# Reading a minibinder's interface with a thioesterase

The target is a thioesterase family protein from Jeotgalibaca: MHQSISKRFEVTSDHSAASVGSGGLDVLSTPSLIAFMEQTAYQFIQADLPDTETTVGYEIMTKHLAPSLIGQAVTIHCQLVEQNNNRYSFQLEAYVADQKIATASHKRARVVIDQFLNKR

The starting binder is a 77-residue miniprotein: DDESEEELDSRFTLYFGKLVQRASKSPNFNYEYFADLVIYLYGEDIGTLMKFLRYLKRKDPDFGKRIMDLVFEKMSQ

Structure prediction before any mutation:
Amino acid sequence: MHQSISKRFEVTSDHSAASVGSGGLDVLSTPSLIAFMEQTAYQFIQADLPDTETTVGYEIMTKHLAPSLIGQAVTIHCQLVEQNNNRYSFQLEAYVADQKIATASHKRARVVIDQFLNKR
Amino acid sequence: DDESEEELDSRFTLYFGKLVQRASKSPNFNYEYFADLVIYLYGEDIGTLMKFLRYLKRKDPDFGKRIMDLVFEKMSQ
């Protein structure tokens, strides 16, 4: 497989909703990590699509293996592993430096935007 | 189960929230196409399909009911 992309995200306090009021270290929430992964897969496909098309996610299965602290950078590695018609399957990994902090499998479907809206 | 619904809602919102929010407020929203998409994505997994339809009803009862009715109608014949 030769189609992949990496994208870097900085962990900010907005990404750590679970740490508000608890004390101790602020860590990246799983929902925010999933959002990083979705955004990466979305951008990977959208770069090759016309403006009349987009993709929607319909499955993600994530294992969040290690915490990430506010101020750290998370790198998402996203690999397209299968495309069947309008369906795309991805394998994703997340890293802080050289440490893998998460893995995921993710599925997206390509849709034509105007089909959601009647023209004129 | 103990958080399944919250995690499921978060995933569905991440996937469909922006699209549904933007499109469902349009007077020209194509409910038929959205129902077809839902069946295309989840039609082979009735468990997930039902969870998604319940999610839609929780987020927007009228929108969710219209989609659920269309999905059931289309899947029945």
């Amino acid at each position: 497989m030769h189609q992949s992309i990496s994208k870097r995200f900085e962990v900010t306090s907005d990404h750590s909703a679970a740490s508000v009021g608890s004390g101790g270290l602020d860590v990246l929430s799983t929902p925010s990590l999933i959002a990083f992964m979705e955004q990466t897969a979305y951008q990977f496909i959208q770069a090759d699509l016309p403006d009349t098309e987009t993709t929607v996610g319909y499955e993600i299965m994530t294992k969040h293996l290690a915490p990430s602290l506010i101020g750290q950078a998370v790198t998402i590695h996203c690999q397209l592993v299968e495309q069947n018609n309008n369906r795309y399957s991805f394998q994703l990994e997340a890293y802080v430096a050289d440490q893998k902090i998460a893995t995921a499998s993710h599925k997206r479907a390509r849709v034509v935007i105007d089909q959601f809206l009647n023209k004129r | 189960d103990d958080e399944s619904e919250e995690e499921l809602d978060s995933r569905f919102t991440l996937y469909f929230g922006k699209l549904v929010q933007r499109a469902s407020k349009s007077p020209n929203f194509n409910y038929e196409y959205f129902a077809d998409l839902v069946i295309y994505l989840y039609g082979e997994d009735i468990g997930t399909l039902m969870k998604f339809l319940r999610y839609l009803k929780r987020k927007d009862p009228d929108f969710g009911k219209r989609i659920m009715d269309l999905v059931f109608e289309k899947m029945s014949q």

The site spans the target's strand residues Thr54 to Met61, neighbouring strands bearing Arg87 and Val111, helical Ile34 and Glu38, and the C-terminal stretch around Phe116. Nothing here is measured: all structures and effects come from computational prediction.

Each mutant is made from, and compared with, the working design, the best so far. Initially this is the starting binder, which the model cannot place reliably on the target.

## The binder's loops and helix 3

What happens when Y15L and F29I make two aromatic loop residues aliphatic?

Prediction: The pair is expected to be tolerated, without gain. The binder's position remains uncertain, so there are no contacts to interpret, and the starting design stays.

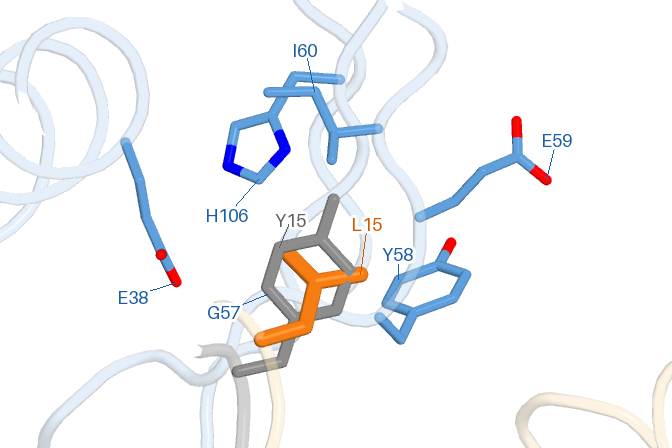
Y15L with target Gly57 to Ile60, showing the old side chain in gray, the new in orange and target residues in blue. Throughout, dashed lines are the polar contacts of just the one model drawn; only those that persist from model to model count as bonds in the text.

Does S26A, which removes a loop hydroxyl, matter?

Prediction: Affinity is expected to stay about the same. No defined binding mode emerges, and Ser26 remains.

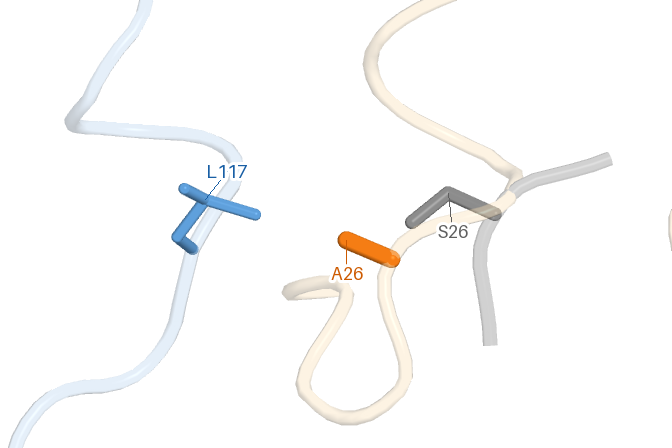
S26A with target Leu117.

What follows from F34I and L37W in helix 3?

Prediction: This mutant is predicted to bind worse. One side chain shrinks and the other grows, but without a dependable pose the cause is unknown.

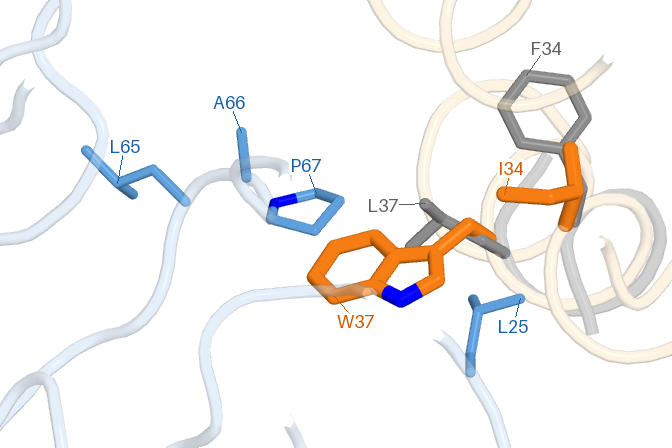
L37W and F34I with target Leu25 and Leu65 to Pro67.

How do L19P in helix 2 and Y40L in helix 3 fare?

Prediction: They are expected to reduce affinity. Proline lacks the backbone NH that a helix uses and may disturb the fold, though no reliable contacts support this explanation.

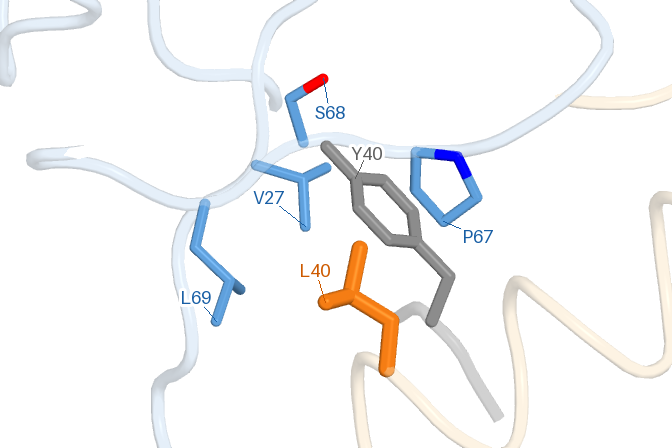
Y40L with target Val27 and Pro67 to Leu69.

And what of L37V with Y40M, both in helix 3?

Prediction: The mutant is predicted to bind about as well as the start. Its placement is still unresolved, and neither mutation is kept.

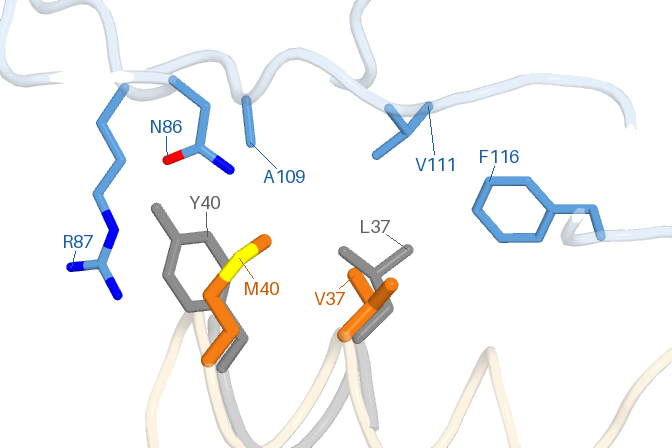
Y40M and L37V with target Arg87, Val111 and Phe116.

## The flanks of the site

What do R11K in helix 1 and A23L in helix 2 do?

Prediction: Together they are expected to enhance affinity, and this mutant becomes the working design. A credible pose appears, with binder Lys11 against target Ile60 and binder Leu23 against target Phe116 and Leu117. Leucine reaches farther than alanine and plausibly suits that nonpolar patch, but either mutation could be responsible.

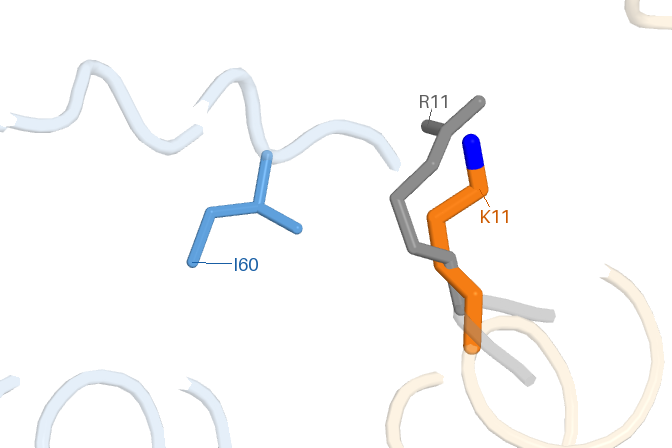
R11K with target Ile60.

What is the effect of N30T in a loop plus Y40W in helix 3?

Prediction: The pair is predicted to be severely damaging, and the model can no longer place the binder. In the working design, Asn30 lies along target Phe116 to Asn118, hydrogen bonding to Asn118 and the Phe116 backbone, while Tyr40 touches and hydrogen bonds to target Arg87. Branched threonine and bulky tryptophan may be unable to reproduce this geometry.

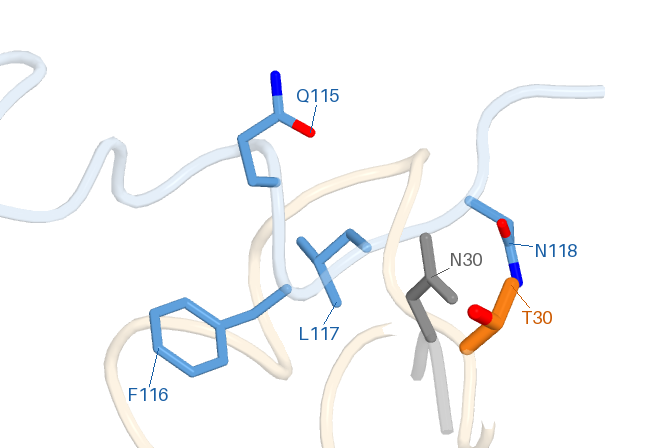
N30T with target Gln115 to Asn118.

How does Y33V, alone in helix 3, compare?

Prediction: It is predicted to bind worse. Binder Tyr33 rests on target Gln115 and Phe116; valine keeps Phe116 but trades Gln115 for Lys119. Binder Leu14 also loses target Ala35. A small, branched side chain probably covers this surface less well than a ring.

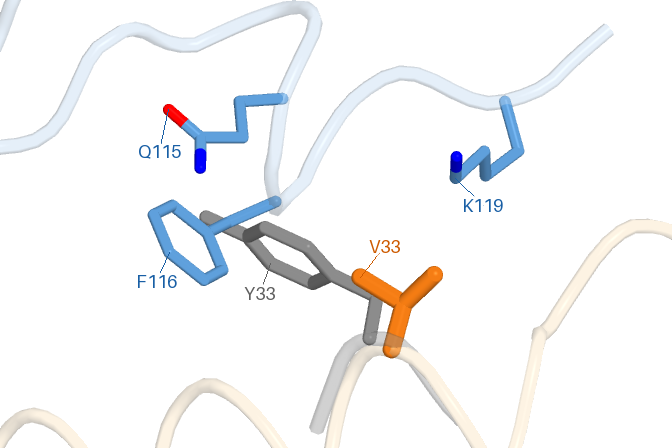
Y33V with target Gln115, Phe116 and Lys119.

What comes of F16R in a loop and I46L in helix 4?

Prediction: They are predicted to stabilize the complex, and both enter the working design. Binder Phe16 touched target Val56, whereas Arg16 forms a salt bridge with target Glu38. Position 46 has no lasting target contact either way.

The pose shifts: binder Lys11 and Thr13 gain hydrogen bonds to the backbone of target Ile60 and Gly57, respectively, while binder Tyr15 leaves target Gly57 and Tyr58. Charge pairing is a plausible contributor, though it is not tested alone.

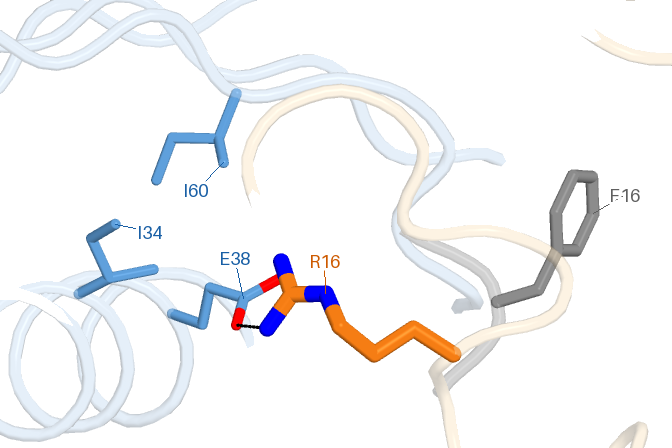
F16R with target Ile34, Glu38 and Ile60.

## Helix 3 and the target's strands

How does helix 3 respond to Y33W and Y40H?

Prediction: Affinity is expected to fall. Binder Trp33 adds target Val111 but loses tyrosine's hydrogen bond to target Gln115, and binder Leu37 loses target Phe116. His40 preserves the contacts with target Arg87. The larger ring at 33 may disturb its neighbour's packing.

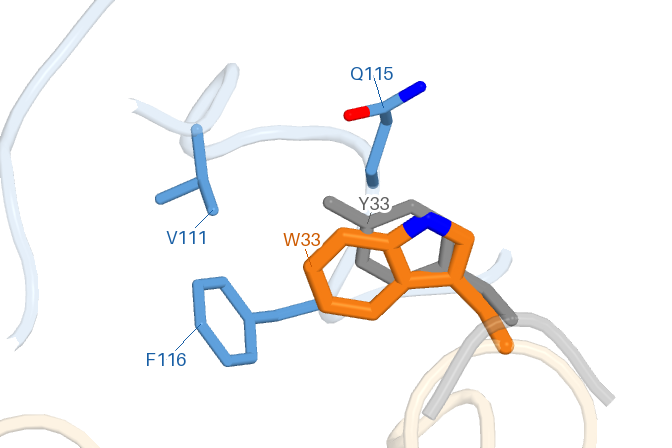
Y33W with target Val111, Gln115 and Phe116.

What about S10F in helix 1 with L41M in helix 3?

Prediction: This combination is predicted to destabilize the complex. Binder Ser10 only grazes the target, while Phe10 settles against target Pro31 and Ile34. However, binder Met41 keeps target Tyr58 and Ala109 without leucine's contact to Arg87, and binder Tyr33 loses its hydrogen bond to target Gln115. The added nonpolar contact apparently fails to compensate.

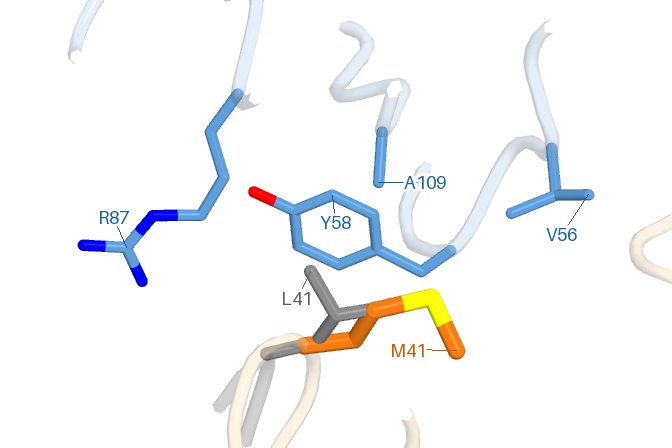
L41M with target Val56, Tyr58, Arg87 and Ala109.

Suppose L14F in a loop accompanies Y33F in helix 3?

Prediction: The mutant is predicted to bind worse. Like leucine, binder Phe14 touches target Val56 and Tyr58 and pairs its backbone with Gly57, but neighbouring Thr13 loses its hold on target Tyr58. Binder Phe33 lacks the hydroxyl that bonded to target Gln115. Either loss could matter.

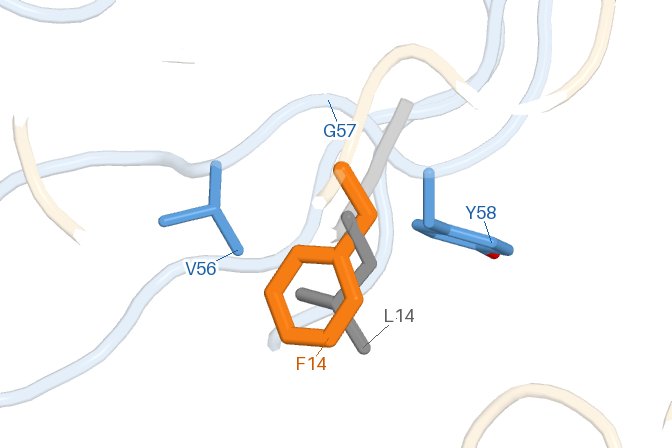
L14F with target Val56, Gly57 and Tyr58.

Where do L37I and Y42E, both in helix 3, lead?

Prediction: They are expected to reduce affinity sharply, leaving no reliable pose. Binder Leu37 normally meets target Val111 and Phe116, while Tyr42 lies against target Tyr58 and hydrogen bonds to its backbone. Glutamate replaces that ring and its donor with a negative charge, a likely mismatch, although isoleucine's branching may also contribute.

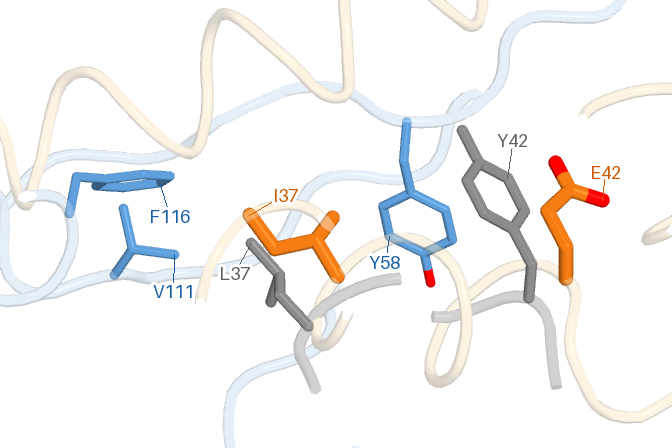
L37I and Y42E with target Tyr58, Val111 and Phe116.

What results from T13Q in a loop and L37M in helix 3?

Prediction: The pair is predicted to be damaging. Binder Thr13 hydrogen bonds to the target backbone from Gly57 to Glu59; Gln13 bonds to target Glu38 instead, and binder Lys11 loses its backbone pairing with target Ile60. Met37 retains leucine's partners. Threonine's short reach probably helps hold the loop close to the strand.

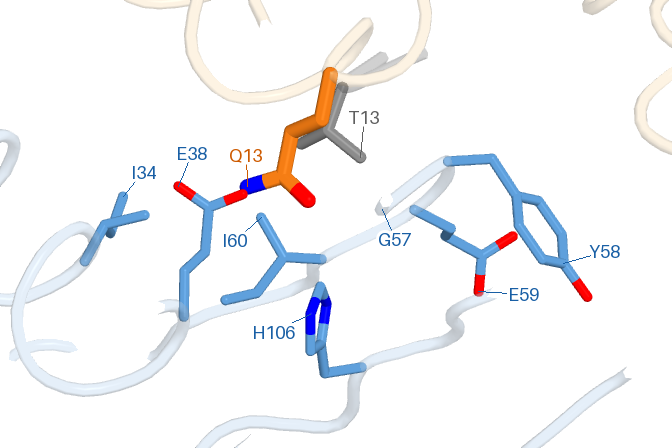
T13Q with target Glu38 and Gly57 to Ile60.

## The loop beside target Val56

What does G17D do in this binder loop?

Prediction: It is predicted to be advantageous and joins the working design. Glycine has no persistent target contact, whereas Asp17 touches target Val56. Binder Leu19 also gains target Ile113, although Tyr33 loses its hydrogen bond to target Gln115. No salt bridge appears, so the benefit may come from added packing or a less flexible loop.

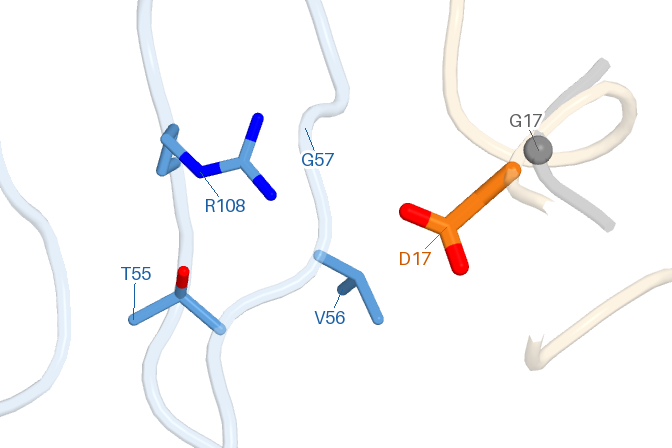
G17D with target Thr55 to Gly57 and Arg108.

What happens with L14W in the loop and L41F in helix 3?

Prediction: The mutant is predicted to bind far worse. Binder Trp14 keeps leucine's contacts, and Phe41 exchanges target Arg87 for Val56. Binder Thr13 gains a hydrogen bond to target Glu38 but loses its bonds and packing with Tyr58. The larger rings may push the loop off the strand.

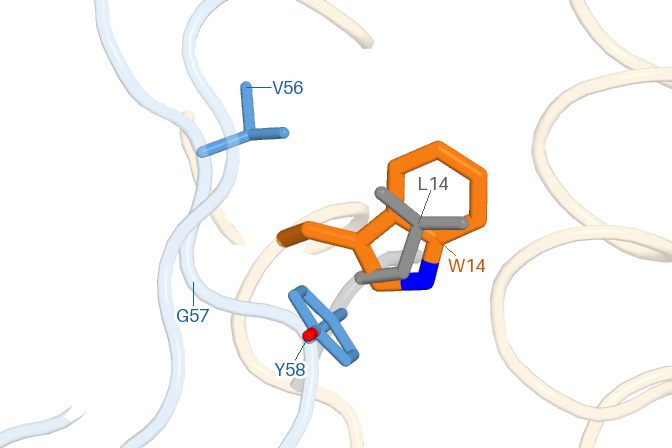
L14W with target Val56, Gly57 and Tyr58.

How do L14M in the loop and Y42R in helix 3 fare?

Prediction: They are predicted to destabilize the complex greatly. Binder Met14 loses target Val56. Binder Arg42 still hydrogen bonds to the backbone of target Tyr58 but no longer packs against that residue, and binder Thr13 loses its backbone pairing there. A donor alone may not replace tyrosine's ring.

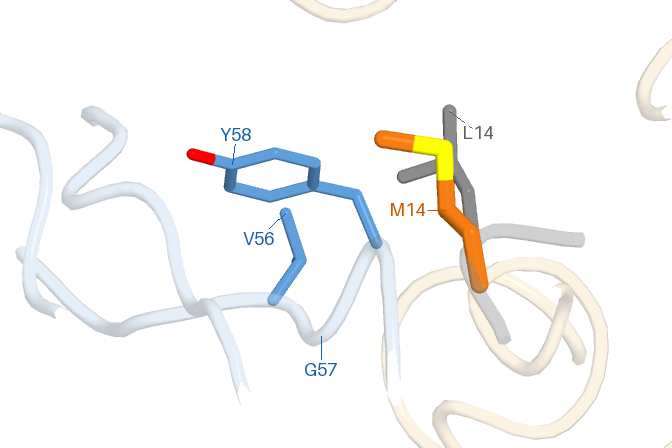
L14M with target Val56, Gly57 and Tyr58.

What follows from L14Y in the loop and Y40F in helix 3?

Prediction: A large drop in affinity is expected. Binder Tyr14 only brushes target Gly57 and Tyr58, losing Val56 and the backbone bond to Gly57, while binder Thr13 detaches from target Tyr58. Phe40 stays against target Arg87, so position 14 is the likelier cause.

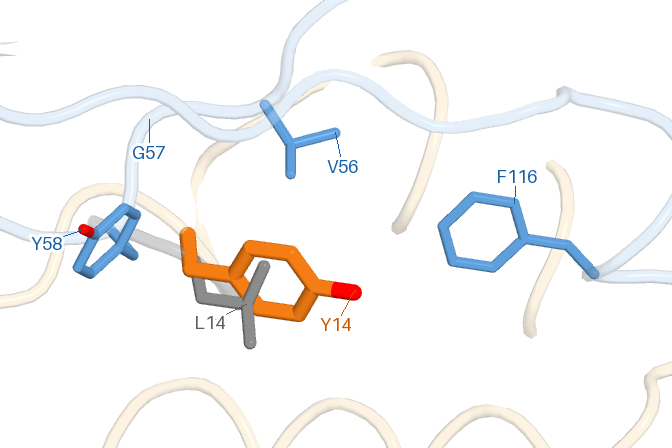
L14Y with target Val56 to Tyr58 and Phe116.

## The whole interface

The best design carries R11K, F16R, G17D, A23L and I46L. It has a confidently modelled interface and is predicted to bind far better than the start.

Its sequence is: DDESEEELDSKFTLYRDKLVQRLSKSPNFNYEYFADLVIYLYGEDLGTLMKFLRYLKRKDPDFGKRIMDLVFEKMSQ

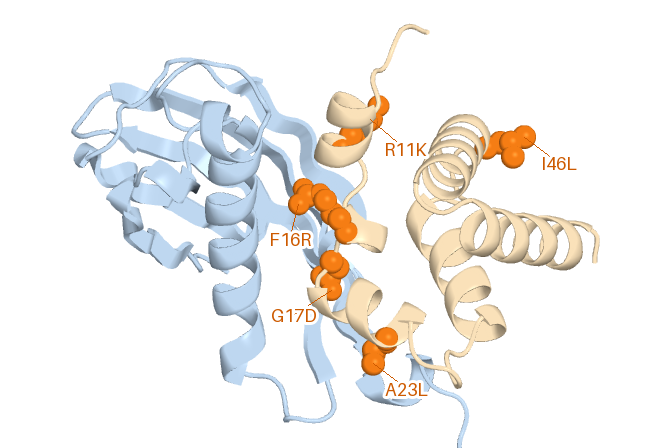
The final complex, with the target pale blue, the binder pale orange and the mutated side chains as orange spheres.

Along the target's Val56 to Glu59 strand, the predictions favor a closely paired binder loop, with a short hydroxyl side chain at 13, leucine at 14 and aspartate over glycine at 17. Binder Leu41 and Tyr42 add nonpolar and aromatic cover for target Tyr58.

Around target Phe116, they favor hydrophobic packing from binder Val20, Leu23, Tyr33 and Leu37, with Asn30 supplying hydrogen bonds. Complementary charges complete the modelled site: binder Arg16 meets target Glu38, and binder Glu44 meets target Arg87.

The predictions argue against a small side chain at binder position 33. More tentatively, since these mutations come in pairs, they disfavor rings or methionine at 14, charge at 42, and added bulk that costs the loop its hydrogen bonds to the target's backbone.